Researcher: An arginine surrounded by glutamates marks this site on the target, a NUDIX hydrolase from Bacillales. The binder is a nanobody.

The target sequence is: MSYIQHMRQLIGSNLLITVGCGVLIEQDNQILLQHRKDHHVWGIPGGVMEPGESFEETAIRETLEETGLSVDNLKLFGIYSGDDGYATYENGDRVYSVQVIFYTHSFSREIAQLTDESHEHRFFSREDLPRLHQHQRRFIDDWVEQVNLPVVK

The starting nanobody is: EVQLVESGGGLVQPGGSLRLSCAASGVTEEVRIGGWFRQAPGKGREFVATHQSTSDGDRTNYADSVKGRFTISRDNAGNSVYLQMNSLRAEDTAVYYCLFMSMSGPYGRSSTHYWGQGTQVTVSS

Co-folded model of the target and the binder:
Amino acid sequence: MSYIQHMRQLIGSNLLITVGCGVLIEQDNQILLQHRKDHHVWGIPGGVMEPGESFEETAIRETLEETGLSVDNLKLFGIYSGDDGYATYENGDRVYSVQVIFYTHSFSREIAQLTDESHEHRFFSREDLPRLHQHQRRFIDDWVEQVNLPVVK
Amino acid sequence: EVQLVESGGGLVQPGGSLRLSCAASGVTEEVRIGGWFRQAPGKGREFVATHQSTSDGDRTNYADSVKGRFTISRDNAGNSVYLQMNSLRAEDTAVYYCLFMSMSGPYGRSSTHYWGQGTQVTVSS
């Protein structure tokens, strides 16, 4: 049972603070995004930290599970908090997520590439970004603008 | 030299069971994550299952398509990972690859991953 599932048994849909970790996987000045067909929006690979994980371990595990890619040499892109951390899921569950975002150029493509899943994966340039999930915009906008790193907001 | 050897694949009827094994040799670091991926003909590799060892206990994760049918486990030494596959379906036909990942260095900042060569599972309808 995941930490989130366990907490939902205890607190229901009430607000839960979580730590989310994600990776801006860069290649040729592009980043890898995942398509969420049920919402028609895109975002970076990532997910919620489980107890006992480091930030990098969460980011590596979630990226592996979602994309099949193995990443390493993670560098801190930024830490994001505040109003854009709030979300309500379709089932009514509420979260406030602190987001720790990494970037890397180091990944294994040939062994672990996914296709035709519920999560479509493509690289996008800064000039040709698709419709983004609202929770993705702050750090992706910072990536587009090439702001000084690391970002703390 | 780290080597991963998968075994236990084969031909099975729908509804049948198979148990895949993956044994690692030459590993000198603690393996934090063991896992299985699969690749059907003409498709990319997809996630099947992971087993993660933590100080707070072990965690498993499964793709939605296999939840309740597949079970991942690891031996006590952490050098072998297993996938028990029950209630097999035609869509489970694929080459199954095992994955081992270790994390090392100060504060766990480095990772190393190893892939197996794959083992064929065929579920004939």
């Amino acid at each position: 049972m995941s930490y989130i599932q366990h907490m939902r048994q205890l607190i229901g849909s009430n607000l839960l603070i979580t730590v989310g970790c994600g990776v801006l996987i860069e290649q040729d000045n592009q980043i890898l995004l995942q398509h969420r067909k049920d919402h028609h929006v895109w975002g970076i690979p990532g997910g919620v930290m489980e107890p006992g994980e480091s930030f990098e371990e969460t980011a590596i595990r979630e990226t592996l599970e979602e994309t099949g890619l193995s990443v390493d040499n993670l560098k801190l892109f930024g830490i994001y908090s505040g109003d854009d951390g709030y979300a309500t899921y379709e089932n009514g569950d509420r979260v406030y997520s602190v987001q720790v975002i990494f970037y890397t150029h180091s990944f294994s493509r040939e062994i672990a590439q996914l296709t035709d899943e519920s999560h479509e994966h493509r690289f996008f340039s800064r000039e040709d970004l698709p419709r983004l999930h609202q929770h993705q915009r702050r750090f992706i906008d910072d990536w587009v603008e090439q702001v000084n790193l690391p970002v703390v907001k | 030299e780290v080597q991963l050897v998968e075994s236990g694949g084969g031909l099975v009827q729908p509804g049948g069971s198979l148990r895949l094994s993956c044994a690692a040799s030459g590993v000198t670091e603690e393996v934090r994550i063991g896992g299985w991926f699969r690749q059907a003909p003409g498709k990319g590799r997809e996630f099947v299952a992971t087993h993660q060892s933590t100080s707070d206990g072990d965690r498993t994760n499964y793709a939605d398509s296999v939840k309740g049918r597949f079970t991942i486990s690891r031996d006590n030494a952490g050098n072998s990972v297993y996938l028990q596959m029950n209630s097999l379906r035609a869509e489970d036909t694929a080459v199954y690859y095992c994955l081992f990942m270790s994390m090392s260095g100060p504060y766990g900042r480095s990772s190393t991953h190893y892939w197996g060569q794959g083992t064929q599972v065929t579920v004939s309808s």

How do they meet?

Modeller: The structures and binding outcomes here are all computed, and none is measured in an experiment. With each chain numbered sequentially, that arginine is target R61, on a helix that also carries E57, I60, L64 and E65. The nanobody's CDR2 loop makes polar contacts there, while CDR3 and framework residues cover the hydrophobic side chains.

Researcher: Binder Q52, in CDR2, hydrogen-bonds to target E53, E57 and R61. What does Q52R do?

Modeller: It is predicted to destabilize the complex, so glutamine stays. No reliable pose emerges. Arginine might suit the glutamates, but its length and positive charge may fit poorly beside target R61.

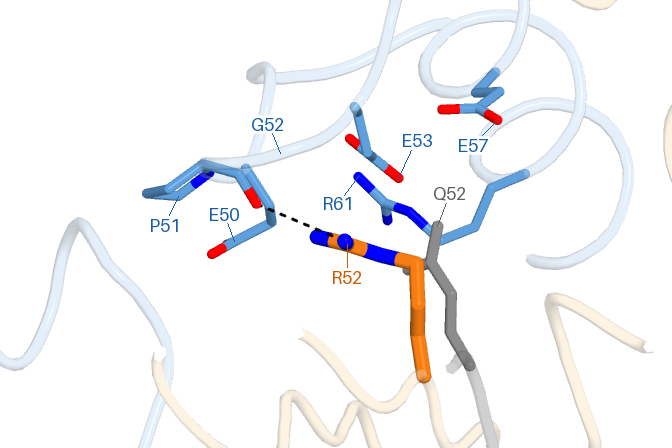
Q52R is shown near target E53, E57 and R61, with the old side chain gray, the new one orange and target residues blue. In every panel, a dashed line is a polar contact in that particular model; the text follows the consensus of the predictions, so the two can differ.

Researcher: Binder I33 in CDR1 rests against target R61, and binder M101 in CDR3 against target I60 and L64. What about I33D/M101V?

Modeller: Predicted binding is weaker, and the starting design stands. The candidate cannot be placed with confidence. Either substitution could reduce hydrophobic coverage of the helix, but their effects cannot be separated.

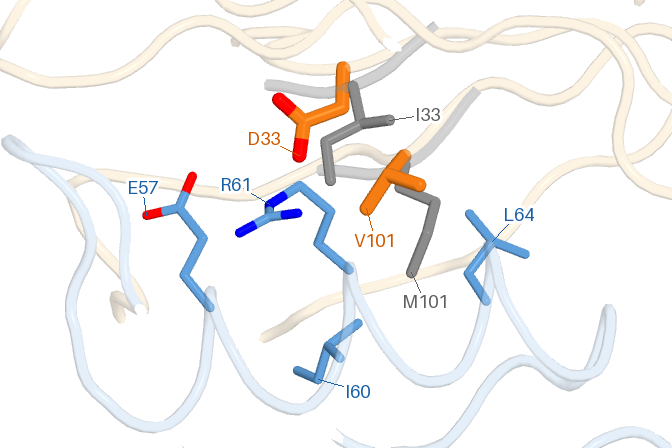
I33D/M101V is laid onto the earlier pose beside target E57, I60, R61 and L64.

Researcher: Binder D56, in CDR2, only grazes target P51. How does D56V fare?

Modeller: It is predicted to boost binding and becomes the best design so far. Valine sits against target P51 and G52, a stretch of loop that probably favors a nonpolar neighbor over a carboxylate.

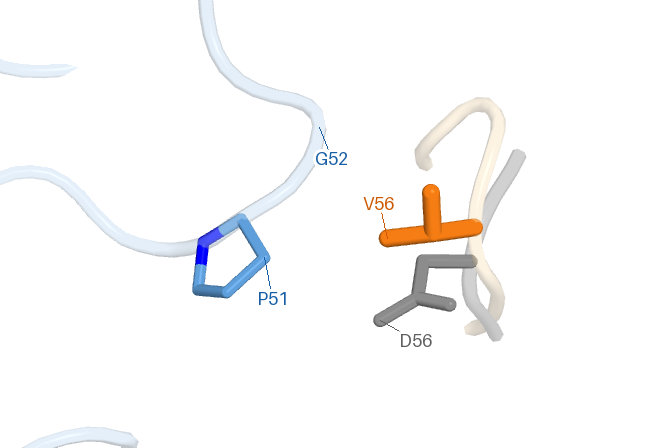
D56V is shown with target P51 and G52.

Researcher: Binder S111, in CDR3, hydrogen-bonds to the backbone of target V71. What happens with S111V?

Modeller: Predicted binding is stronger, so it is kept alongside D56V. Valine only brushes target I60, V71 and D72. Elsewhere, binder T50 gains packing against target E65, and binder Y107 loses a backbone hydrogen bond to target S54. These contacts do not readily explain the gain.

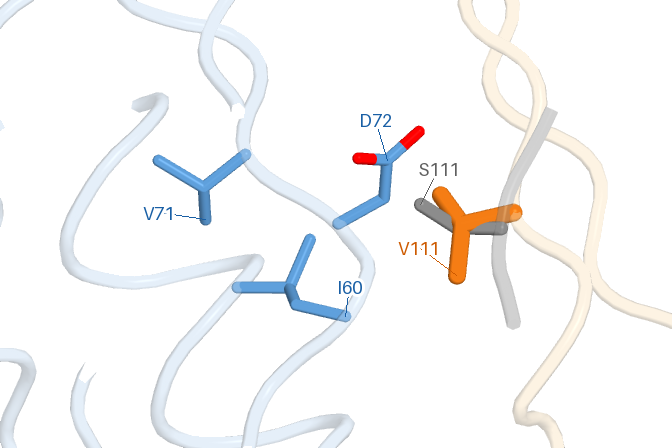
S111V is shown with target I60, V71 and D72.

Researcher: Binder V56 now lies against target P51 and G52. What does the reversal, V56D, show?

Modeller: It is predicted to diminish binding greatly, so valine stays. Aspartate again hardly reaches target P51, supporting the idea that nonpolar packing matters here.

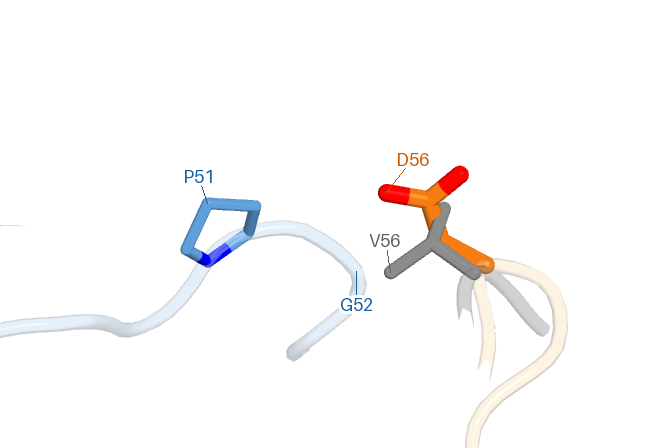
V56D is shown beside target P51 and G52.

Researcher: And S110R, at a binder CDR3 position with no lasting target contact?

Modeller: Predicted binding is weaker, and serine is retained. Arginine finds no steady partner either, despite the acidic site, so the contacts leave this loss unexplained.

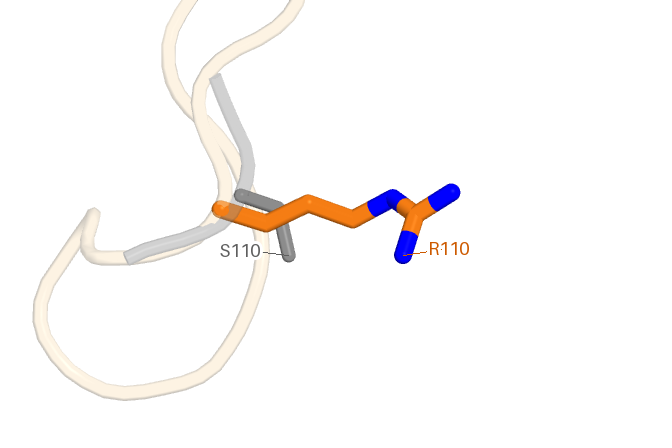
S110R is shown with no target residue close enough to draw.

Researcher: In the best design so far, binder Q52 hydrogen-bonds to target E53 and R61 and leans on E53. What about Q52A?

Modeller: This is predicted to destabilize the complex severely and is dropped. There is no dependable pose, but alanine's side chain cannot make those bonds. Since arginine also loses, glutamine's reach and its ability to both donate and accept hydrogen bonds probably matter.

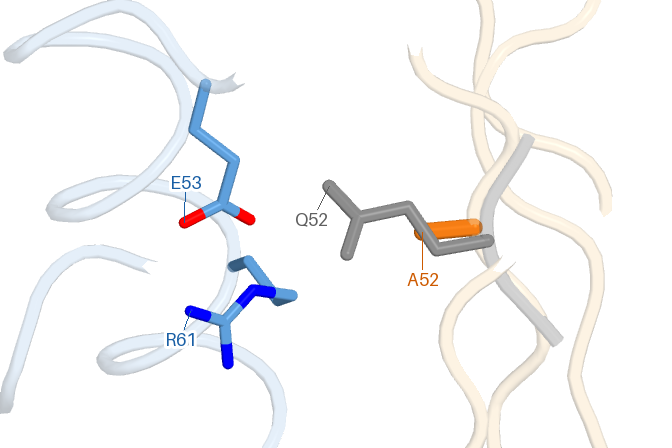
Q52A is shown with target E53 and R61.

Researcher: Binder S53 in CDR2 has no steady contact, and binder G108 in CDR3 just skims target E56. What does S53L/G108P do?

Modeller: Predicted binding is much stronger, and both substitutions join the best design so far. Leucine makes no lasting contact, while proline nestles against target N73 and K75. Binder M101 gains packing with target L64 and S70, and binder Y107 with target E56. Proline may stiffen CDR3 in a useful shape, though this pair alone cannot assign credit.

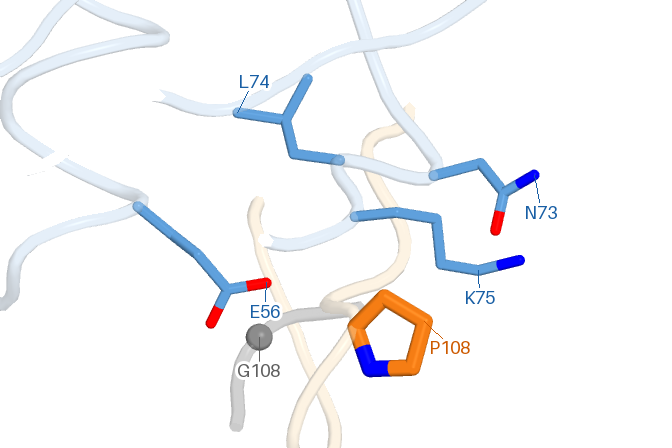
G108P is shown near target E56, N73 and K75, with the old binder laid onto the new pose.

Researcher: Binder T50, in CDR2, touches and hydrogen-bonds to target E65, while binder M101 covers target I60, L64 and S70. How does T50D/M101D fare?

Modeller: Predicted binding is far weaker, and neither substitution is kept. No trustworthy pose emerges. One aspartate could repel target E65 and the other would put a charge on a hydrophobic patch, but either or both may be responsible.

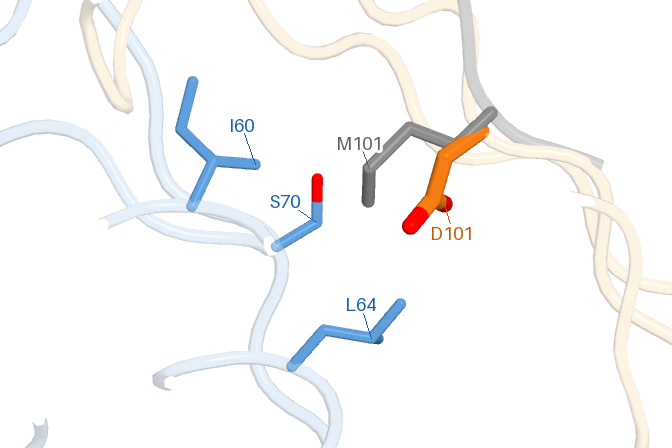
M101D is laid onto the earlier pose beside target I60, L64 and S70.

Researcher: What about P108G alone, replacing the binder's proline against target N73 and K75 while keeping binder L53?

Modeller: It is predicted to diminish binding sharply, so proline stays. Glycine holds no steady contact, binder Y107 loses target K75 and L76, and binder R109 loses its backbone hydrogen bond to target E56. This isolates a contribution from proline, which seems to position its neighbors too.

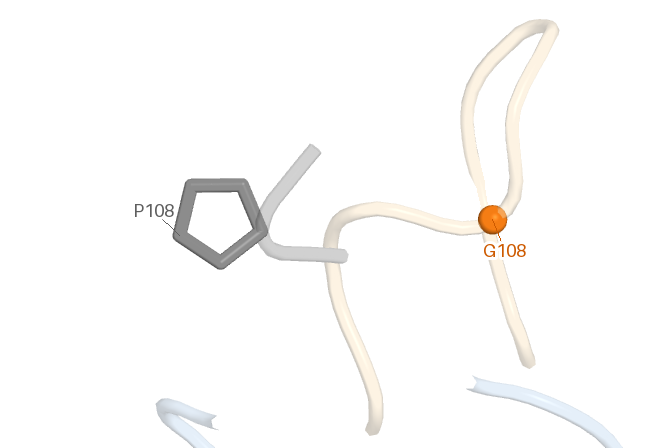
P108G is shown with the old binder laid onto the new pose and no target residue close enough to draw.

Researcher: Binder R59, in CDR2, lies against target E50 and forms a salt bridge with it, but also sits near the positive target R61. What does R59Y do?

Modeller: It is predicted to destabilize the complex, and arginine remains. Tyrosine rests on target E50 and P51 and hydrogen-bonds to the P51 backbone. Binder Q52 gains packing with target R61, while binder V56 loses target G52. The salt bridge seems worth more than the new contacts and any relief from repulsion.

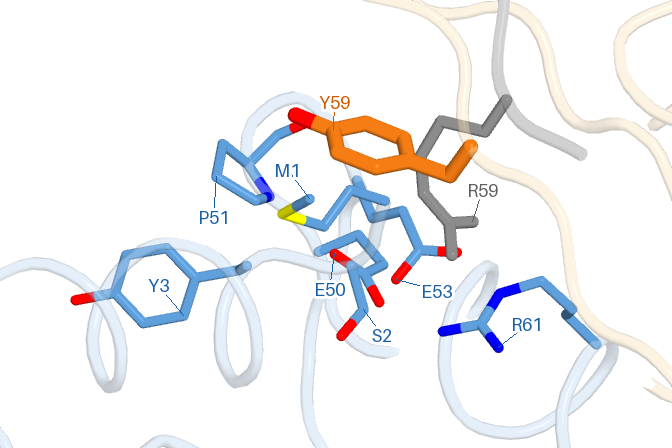
R59Y is shown near target E50, P51, E53 and R61.

Researcher: Binder Y107, in CDR3, leans on target E56 and K75 and hydrogen-bonds to the backbone of target L76. And Y107R?

Modeller: Predicted binding is about the same, so tyrosine stays. Arginine lies along target E56 and forms a salt bridge with it. Binder I33 gains contact with target L64, and binder R109 loses its packing with target E56. The new charge pair may offset the contacts that leave with tyrosine.

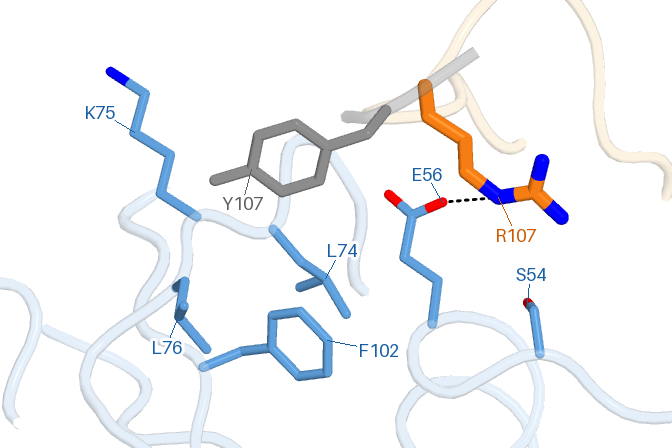
Y107R is shown near target E56, K75 and L76.

Researcher: Back at binder P108, against target N73 and K75, what happens with P108T?

Modeller: The candidate is predicted to destabilize the complex greatly and is set aside. Threonine only grazes target S54, E56 and E57. Binder Y107 loses its packing with target E56 and K75, and binder T54 with target G52. As with glycine, the likely cause is the loss of proline's ring, which both touches the target and constrains the loop.

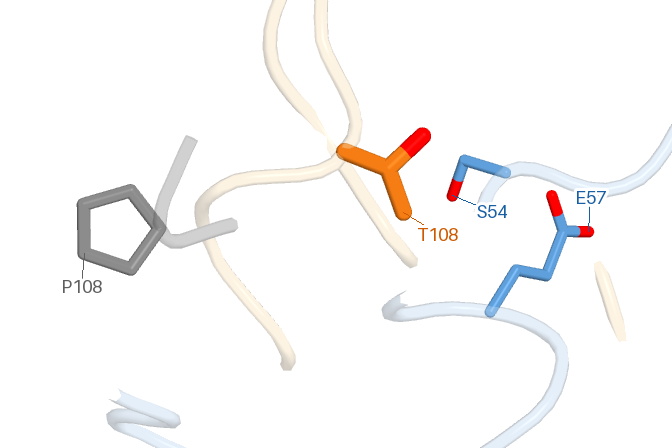
P108T is shown near target S54 and E57, with the old binder laid onto the new pose.

Researcher: Binder H113, in CDR3, sits on target S70 and hydrogen-bonds to it and to target E110. What about H113Y?

Modeller: There is essentially no change in predicted binding, and histidine is retained. Tyrosine covers target I60, S70 and V71 and hydrogen-bonds to the V71 backbone. Binder R32 and M103 gain contacts, while binder F37, V56 and M101 lose some. The gains and losses appear to cancel.

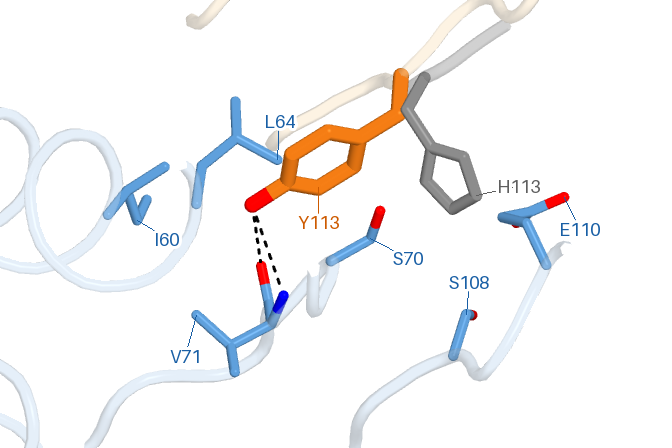
H113Y is shown near target I60, S70, V71 and E110.

Researcher: Binder G105, in CDR3, has no lasting contact, and binder H113 has those bonds to target S70 and E110. How does G105L/H113D fare?

Modeller: The pair is predicted to diminish binding severely and is dropped. Leucine reaches target E57, and aspartate keeps target S70 but not E110. Binder Y107 comes away from target E56, K75 and L76. Aspartate may repel target E110, or leucine may distort the loop; this candidate cannot tell those apart.

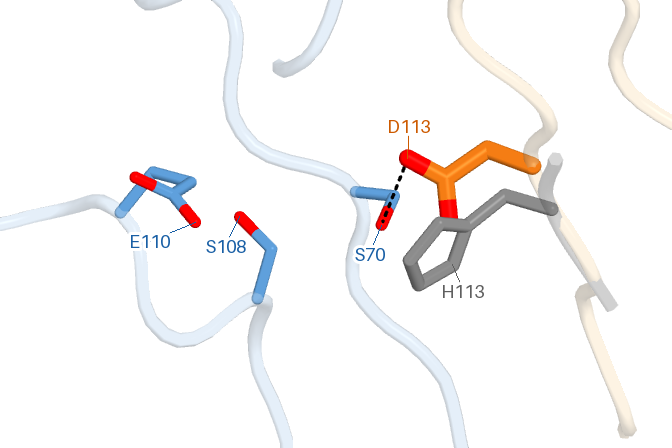
H113D is shown with target S70, S108 and E110.

Researcher: Binder T54, in CDR2, rests against target G52. What does T54Q do?

Modeller: Predicted binding is weaker, so threonine stays. Glutamine merely brushes target E50, P51 and E53. Binder M103 gains target E56, but binder V56 loses target P51 and G52, and binder M101 loses target L64. The longer side chain probably disturbs the close fit of CDR2.

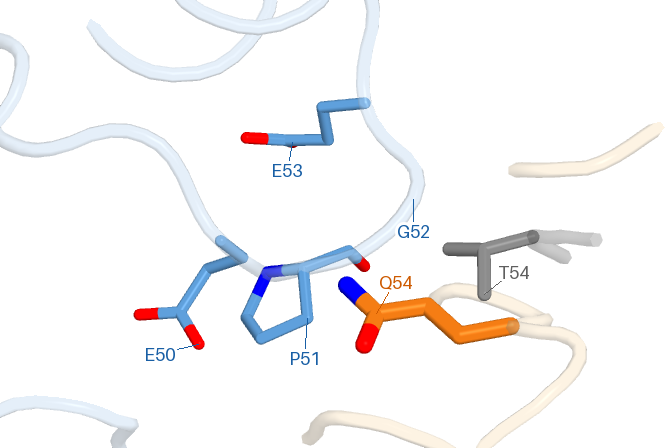
T54Q is shown with target E50, P51, G52 and E53.

Researcher: Binder V56 covers target P51 and G52, and binder Y107 meets target E56, K75 and L76. What about V56I/Y107H?

Modeller: It leaves predicted binding roughly level, and the best design so far stands. Isoleucine keeps both of valine's partners, while histidine touches and hydrogen-bonds to target E56. Binder I33 gains target L64, and binder M103 loses target E57. Both substitutions may be tolerated, though opposing effects could also cancel.

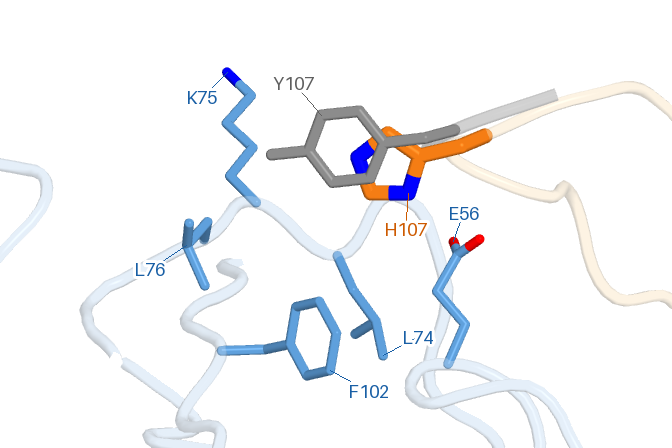
Y107H is shown near target E56, K75 and L76.

Researcher: Binder S55, in CDR2, just skims target G52, and binder Y107 has those same contacts. What happens with S55V/Y107D?

Modeller: Predicted binding is much weaker, and neither is kept. The nanobody shifts, with valine against target P51 and aspartate lacking any steady partner. Binder P108 gains target E56, but binder T54 and V56 lose target G52, and binder M101 loses target S70. Repulsion between aspartate and target E56 is plausible, although valine may contribute.

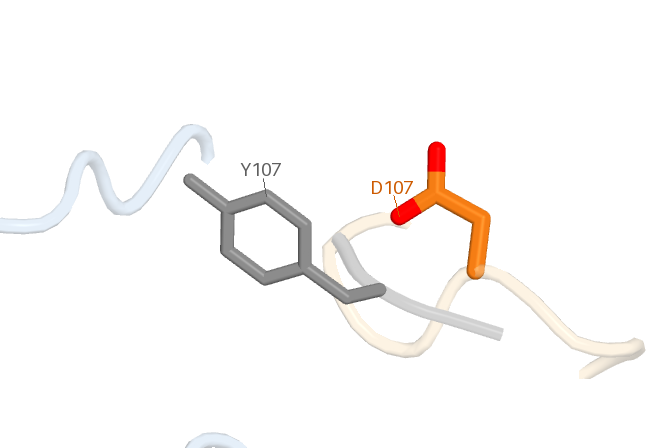
Y107D is shown with the old binder laid onto the new pose and no target residue close enough to draw.

Researcher: Which design is best overall?

Modeller: The one carrying S53L/D56V/G108P/S111V, whose predicted binding is much stronger than the starting nanobody's and whose interface is confidently modelled.

Its sequence is: EVQLVESGGGLVQPGGSLRLSCAASGVTEEVRIGGWFRQAPGKGREFVATHQLTSVGDRTNYADSVKGRFTISRDNAGNSVYLQMNSLRAEDTAVYYCLFMSMSGPYPRSVTHYWGQGTQVTVSS

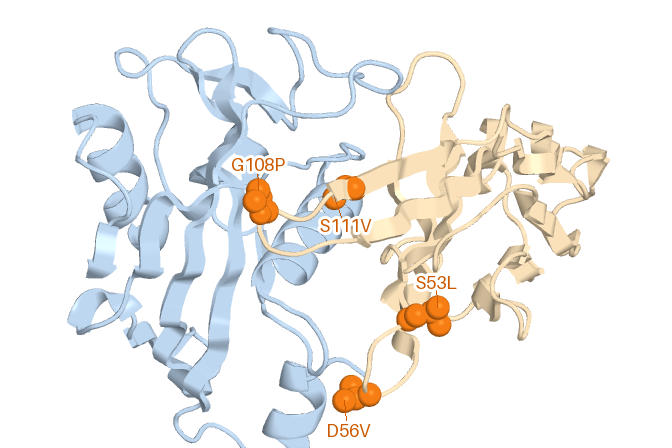
The whole final complex is shown with the target pale blue, the binder pale orange and the side chains that differ from the start as orange spheres.

Researcher: What does this target want from a binder?

Modeller: In CDR2, the predictions favor glutamine at 52 to bridge target E53 and R61, arginine at 59 to pair with target E50, and a compact threonine at 54 and branched nonpolar residue at 56 along the target's P51 and G52 loop.

In CDR3, they favor proline at 108 against target N73 and K75, and valine at 111, which in the final model rests on target I60 and D72. Binder position 107 accepts tyrosine or arginine beside target E56, and 113 accepts histidine or tyrosine beside target S70. Binder F37, L99, M101 and M103 cover the patch at target I60 and L64, while binder T50 and N61 hydrogen-bond to target E65. The contribution of binder L53 is unknown.

The predictions argue against replacing binder Q52 or P108, and against aspartate on this interface, although only position 56 isolates that effect. Nor do they reward adding arginine simply because the site is acidic: it never improves predicted binding here.